Biochemist: The target is mouse B box and SPRY domain-containing protein (Bspry): SPLLTQLWAASVLGSLSGVEEVLIDERTVSPLLHLSEDRRTLTFIAKKSKVCSDEPERFDHWPNALAATAFQTGLHAWIVNVKHSCAYKVGVASDQLPRKGSGNDCRLGHNAFSWVFSRYDQEFCFSHNGYHEPLPLLRCPAQLGMLLDLQAGELVFYEPASGTVLHIHRASFPQVLFPVFAVADQLISIVRGPLAT

The starting nanobody is: EVQLVESGGGVVQPGGSLRLSCAASGFTFSSYAMYWYRQAAGIERELIASIYSGGSTNYVDSVKGRFTISRDNSENTMYLQMNSLRAEDTGLYYCASRDIYEGWTLEYDYDYWGQGTLVTVSS

Structure prediction before any mutation:
């Protein structure tokens, strides 16, 4: 029910003290991406950077990155500006998500360790464990909000400007989850959250 | 074998217009995303526009509203219409193609690049 979904979202968002500050962990950033100095903007680059440090945590094939902060309990929200990209994925990943190789184990949404909202061209999906649910959006969102309720086992994707819920996924999540990102066209940017909760 | 050949570059006054073409062969053009990059002297190549097979387009802010990317799948050709040209638009313009599906499924993501066509905006 769209009305019930909107009422639920307004109630949950109204109970939040604020949107969290999420920063990207530079040690995880794929060599296909450039990370801004403020650690909020991932820009897709044409060639793999040869100056990237060799980190165990770094994705080496897919254009992925993780946030520095993990979530273990409670209710968390963050927003990504996606208006500049026609090819991206955003969501959450387990700390067990493999970092190396070209296989589906590292490819967001194609494994049991990642849960993502994705765009490619004019197509939108929610993906987890190789299951891809098409999302028939009427227009491309400029911003995507994520709301993670680890106690209730819910991951919500919403449009911040309207409060419209785009997708709700219910699951028994693993104990440790990181915000996760991928971009393959232009850039995406984490929207700055308030400094106080 | 994949080939990308740019044309249409030249010398133009500020405020002028140019239309670049990228003729493609050696792959199923209609299925691939296509890209325009530019490179000014002493600077890394920058992605300035993209066009997807399903019709999505994207632009870097510095060219938005002035440049228009398009494609003609029957001619295997991508275009860049450049209006209101400025001195900072001077550079080599490259077309590129990548095998990007949702896709990022192929173990070899390699860039196909043209040779470039020079655009000079002289005051």
């Amino acid at each position: 029910s769209p009305l019930l979904t909107q009422l639920w979202a307004a109630s949950v968002l109204g109970s939040l003290s604020g949107v969290e500050e999420v920063l990207i962990d530079e040690r995880t950033v794929s060599p296909l991406l450039h990370l801004s100095e403020d650690r909020r903007t991932l820009t897709f680059i044409a060639k793999k950077s040869k100056v990237c440090s060799d980190e165990p945590e770094r994705f080496d094939h897919w254009p992925n990155a993780l946030a520095a902060t993990a979530f273990q309990t409670g209710l968390h929200a963050w927003i990504v500006n996606v208006k500049h990209s026609c090819a991206y994925k955003v969501g959450v990943a387990s700390d067990q998500l493999p970092r190396k190789g070209s296989g589906n184990d590292c490819r967001l949404g194609h494994n049991a360790f990642s849960w993502v909202f994705s765009r490619y061209d004019q197509e939108f999906c929610f993906s987890h464990n190789g299951y891809h649910e098409p999302l028939p959006l009427l227009r491309c969102p400029a911003q995507l909000g994520m709301l993670l309720d680890l106690q209730a086992g819910e991951l919500v994707f919403y449009e911040p400007a309207s409060g419209t819920v785009l997708h709700i996924h219910r699951a028994s999540f693993p104990q440790v989850l990181f915000p996760v990102f991928a971009v393959a066209d232009q850039l995406i940017s984490i929207v700055r959250g308030p400094l106080a909760t | 074998e994949v080939q990308l050949v740019e044309s249409g570059g030249g010398v133009v006054q500020p405020g002028g217009s140019l239309r670049l073409s990228c003729a493609a062969s050696g792959f199923t053009f209609s299925s691939y995303a296509m890209y325009w990059y530019r490179q000014a002297a002493g600077i890394e190549r920058e992605l300035i526009a993209s066009i997807y097979s399903g019709g999505s387009t994207n632009y870097v802010d510095s060219v938005k509203g002035r440049f228009t990317i398009s494609r003609d799948n029957s001619e295997n050709t991508m275009y860049l219409q450049m209006n209101s040209l400025r001195a900072e638009d001077t550079g080599l313009y490259y077309c590129a193609s990548r095998d990007i599906y949702e896709g990022w499924t192929l173990e070899y993501d390699y860039d196909y690049w043209g040779q470039g066509t020079l655009v000079t905006v002289s005051s």

Structural biologist: All structures and binding effects discussed here are computed predictions, not measurements.

Biochemist: Numbering each chain sequentially, what does the first trial, Y35S/L106T/Y110F, do?

Structural biologist: CDR3's L106 grazes target H61; Y35 in CDR1 and Y110 in CDR3 lack steady contacts. Predicted affinity hardly changes, so the start remains the working design. T106 only brushes target H61 and W62, and hydrogen bonds are both gained and lost elsewhere.

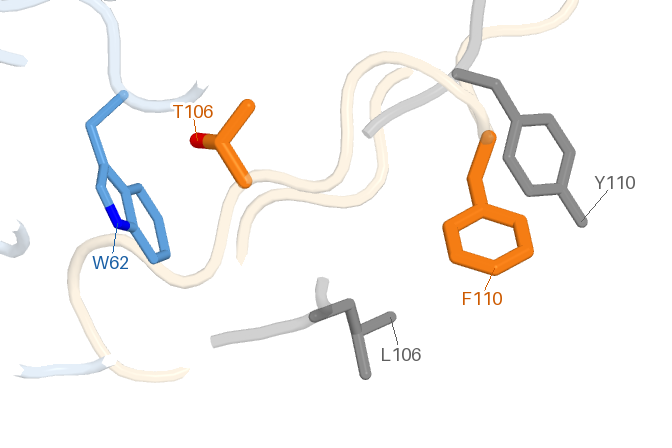
L106T/Y110F near W62, with old side chains gray, new ones orange and target residues blue. These views use one predicted model apiece and draw its polar contacts as dashes; a bond that most other predictions lack is treated as absent in the text.

Biochemist: What about L106F/Y110F, at the same CDR3 positions?

Structural biologist: Predicted affinity rises, and both edits carry forward. F106 nestles against target P63, A87, Y88, K89 and A184, while F110 skims F44. Covering that largely nonpolar patch probably helps, though neither edit is tested alone.

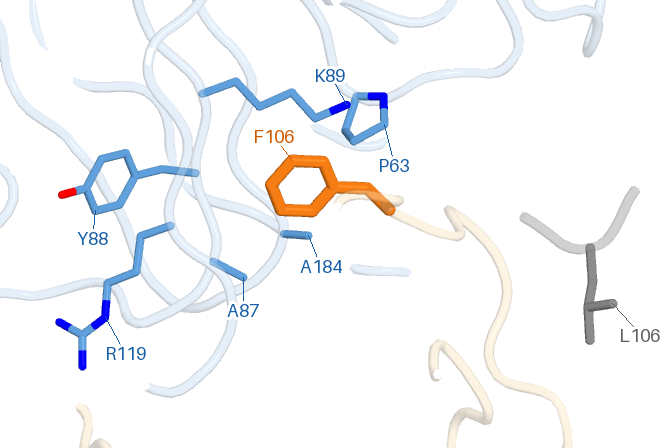
L106F among target P63, A87, Y88, K89 and A184.

Biochemist: And F106T/E107P, replacing that ring and its neighbour?

Structural biologist: Binder E107 has no lasting contact. The variant is predicted to bind far worse, and no reliable pose emerges. Proline may constrain CDR3 unfavorably just as the ring's packing disappears.

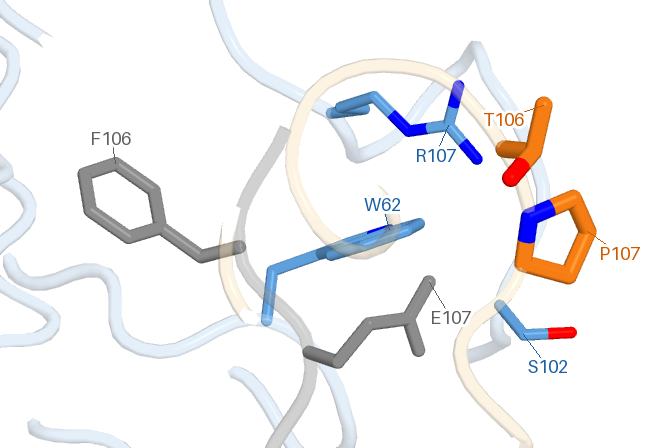
F106T/E107P with target W62, S102 and R107.

Biochemist: F106Y adds a hydroxyl to the ring lying against target A87 and A184. What follows?

Structural biologist: Predicted affinity falls sharply, again without a dependable pose. In this loop arrangement, the hydroxyl may lack room or a hydrogen-bond partner.

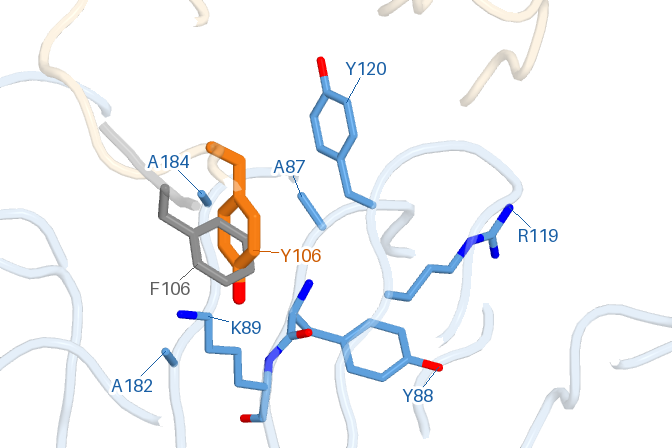
F106Y amid target A87, Y88, K89 and A184.

Biochemist: How does D99G/F106T fare?

Structural biologist: It removes the same packed ring, plus CDR3's D99, which has no stable partner on Bspry. Predicted affinity is about level, so the working design stands. T106 merely grazes target R107, but binder Y101 now meets A184. Glycine's flexibility might let the loop compensate.

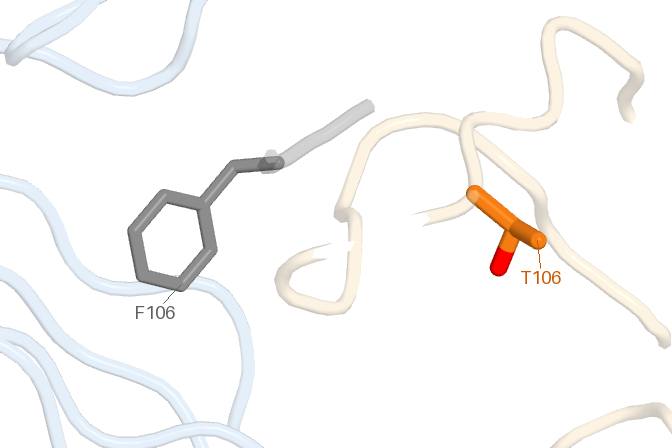
F106T, with no target residue close enough to draw.

Biochemist: And R98Y/F106T?

Structural biologist: CDR3's R98 hydrogen-bonds to target A184's backbone, beside F106's patch. The pair is predicted to boost binding and is kept. Y98 brushes target F44, while T106 rests against L32 and hydrogen-bonds to H61. Framework L47 gains a backbone hydrogen bond to target Q186. Together, these contacts may outweigh the lost packing.

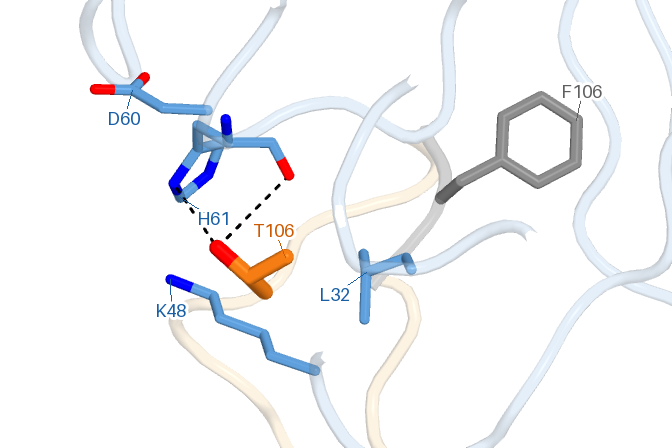
F106T beside target L32, K48, D60 and H61.

Biochemist: What does Y98R/I100F do in CDR3?

Structural biologist: Beforehand, Y98 skims target F44 and I100 leans on Y120. This is expected to be a much weaker binder. R98 contacts F44, F100 lies against target W62 and P63 instead, and L47's bond disappears. The bulkier ring may draw the loop away from Y120.

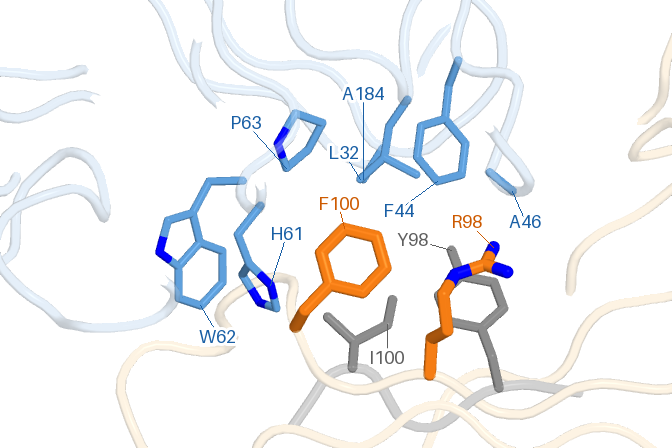
Y98R/I100F with target F44, A46, W62 and P63.

Biochemist: How about Y98R/W104H/E107T?

Structural biologist: Besides Y98's light contact, CDR3's W104 covers the target patch F106 once occupied, and E107 touches target H61. Predicted affinity is similar, and nothing is adopted. H104 moves to target Y120, T107 disengages, and R98 hydrogen-bonds to A46's backbone. New bonds from binder N58 and Y59 to Q186 may offset the losses.

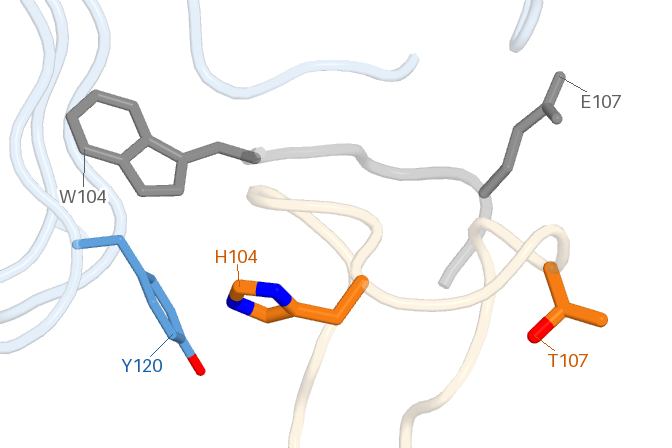
W104H/E107T with target Y120.

Biochemist: Y98R/E102R changes Y98 again and reverses a CDR3 charge paired with target R107. The result?

Structural biologist: Predicted affinity is far lower. R102 forms a salt bridge with target E123 instead, R98 bonds to A46's backbone, and L47's bond is lost. The new pairing may be a poor substitute for the one with R107.

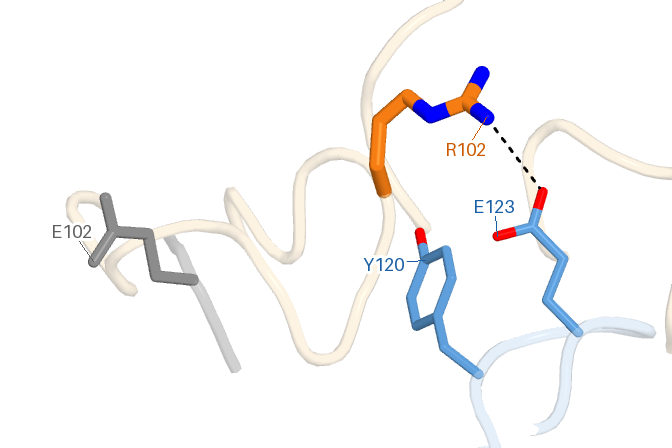
E102R near target Y120 and E123.

Biochemist: And Y98R/D99S?

Structural biologist: Of the old pair, only Y98 reaches the target, lightly, at F44. The variant is predicted to bind worse. The pose shifts: R98 bonds to target A46's backbone, I100 meets H61 and W62, and L47's bond goes. S99 makes no steady contact, so any effect it has may come through loop shape.

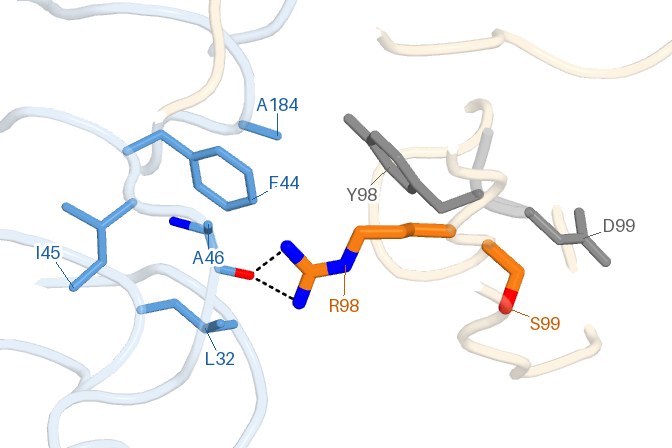
Y98R/D99S with target F44, I45 and A46.

Biochemist: What happens with Y101K/W104Y/T105D/T106W/E107T, all in CDR3?

Structural biologist: Y101 grazes target R107, W104 covers the A87 patch, T105 touches W62, and T106 and E107 meet H61. Predicted affinity is higher, making this the working design.

In a shifted pose, K101 pairs with target E123, and Y104 lies against C125 and P134. D105 forms salt bridges with target K89 and R107 and hydrogen-bonds to H110. W106 settles against target K89, Y120 and A184, while T107 brushes R107. Matched charges and aromatic packing plausibly help, but no single edit can take the credit.

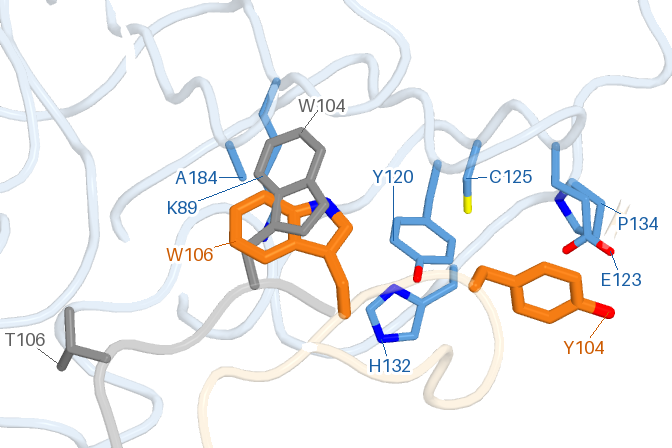
W104Y/T106W among target K89, Y120, C125, P134 and A184.

Biochemist: From there, what does Y98R/T107E do?

Structural biologist: Y98 now sits against target F44 and A46, and T107 skims R107. The edits are predicted to diminish binding. R98 bonds to target A184's backbone and E107 pairs with R107, but binder N58 and D99 lose hydrogen bonds to D185 and Y120, respectively. Those losses may outweigh the added salt bridge.

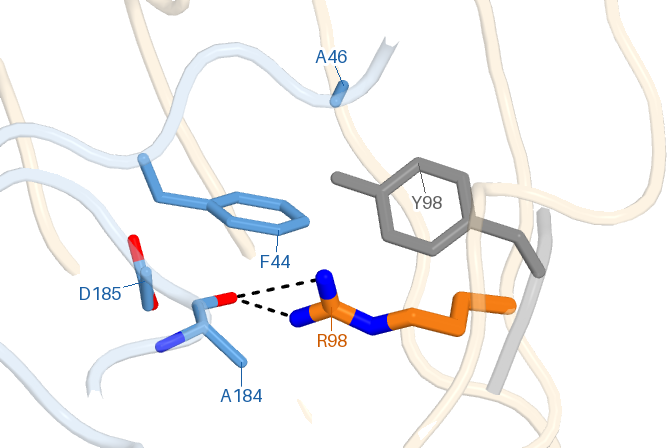
Y98R beside target F44, A46, A184 and D185.

Biochemist: What about Y52S, in CDR2?

Structural biologist: Y52 contacts target C86, Y120 and D121 and hydrogen-bonds to D185. Predicted affinity falls steeply, leaving no trustworthy pose. Serine keeps a hydroxyl but probably lacks the reach and surface to replace the ring.

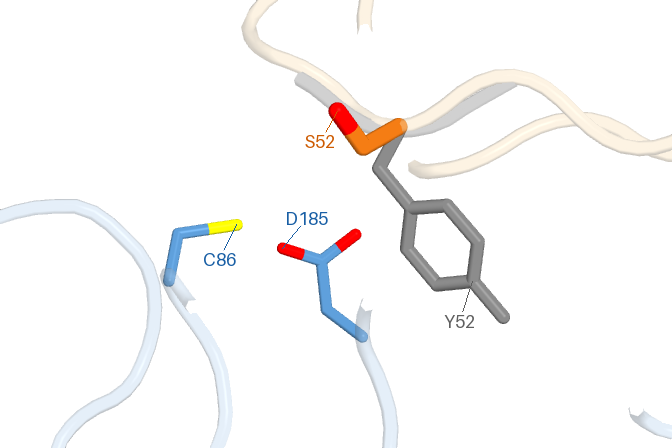
Y52S with target C86 and D185.

Biochemist: And Y32N/Y98R?

Structural biologist: CDR1's Y32 has no persistent contact, while Y98 rests on target F44 and A46. Predicted affinity is essentially unchanged, so the working design stays. N32 remains unengaged. R98 keeps both contacts and hydrogen-bonds to the backbone of target I45 and A46, perhaps balancing L47's lost bond.

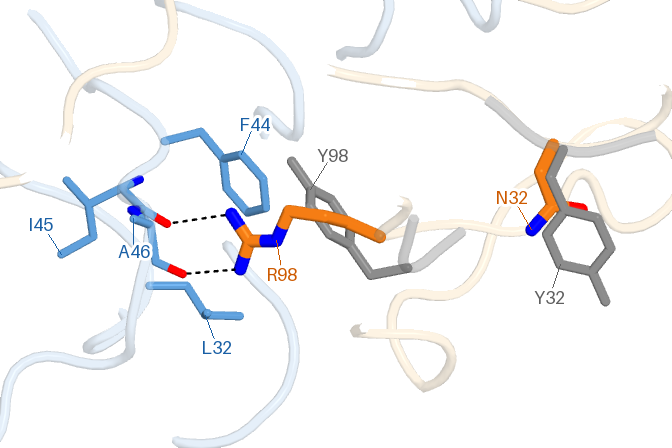
Y32N/Y98R with target L32, F44, I45 and A46.

Biochemist: Which design is best overall?

Structural biologist: The one carrying R98Y/Y101K/W104Y/T105D/L106W/E107T/Y110F, predicted to bind far better than the start: EVQLVESGGGVVQPGGSLRLSCAASGFTFSSYAMYWYRQAAGIERELIASIYSGGSTNYVDSVKGRFTISRDNSENTMYLQMNSLRAEDTGLYYCASYDIKEGYDWTYDFDYWGQGTLVTVSS

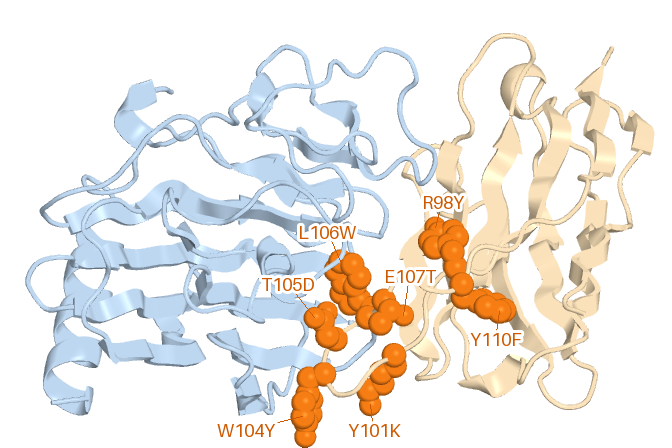
The final complex, target pale blue and binder pale orange, with side chains differing from the start as orange spheres.

Biochemist: So what does Bspry want from a binder?

Structural biologist: The predictions favor tyrosine at binder position 52, with polar S50, S56 and N58 hydrogen-bonding around target D121 and D185. In CDR3, they favor complementary charges: acidic E102 and D105 facing target R107, D105 also reaching K89, and basic K101 facing E123. Aromatics supply packing, with Y98 on target F44 and A46, Y104 on C125 and P134, and W106 on K89, Y120 and A184. Support for these CDR3 choices comes from combined edits.

They argue against shrinking Y52 to serine and, at least alongside Y98R, against I100F, E102R, D99S and T107E. F106Y and F106T/E107P are also disfavored in the earlier loop, although what suits position 106 appears to depend on its neighbours.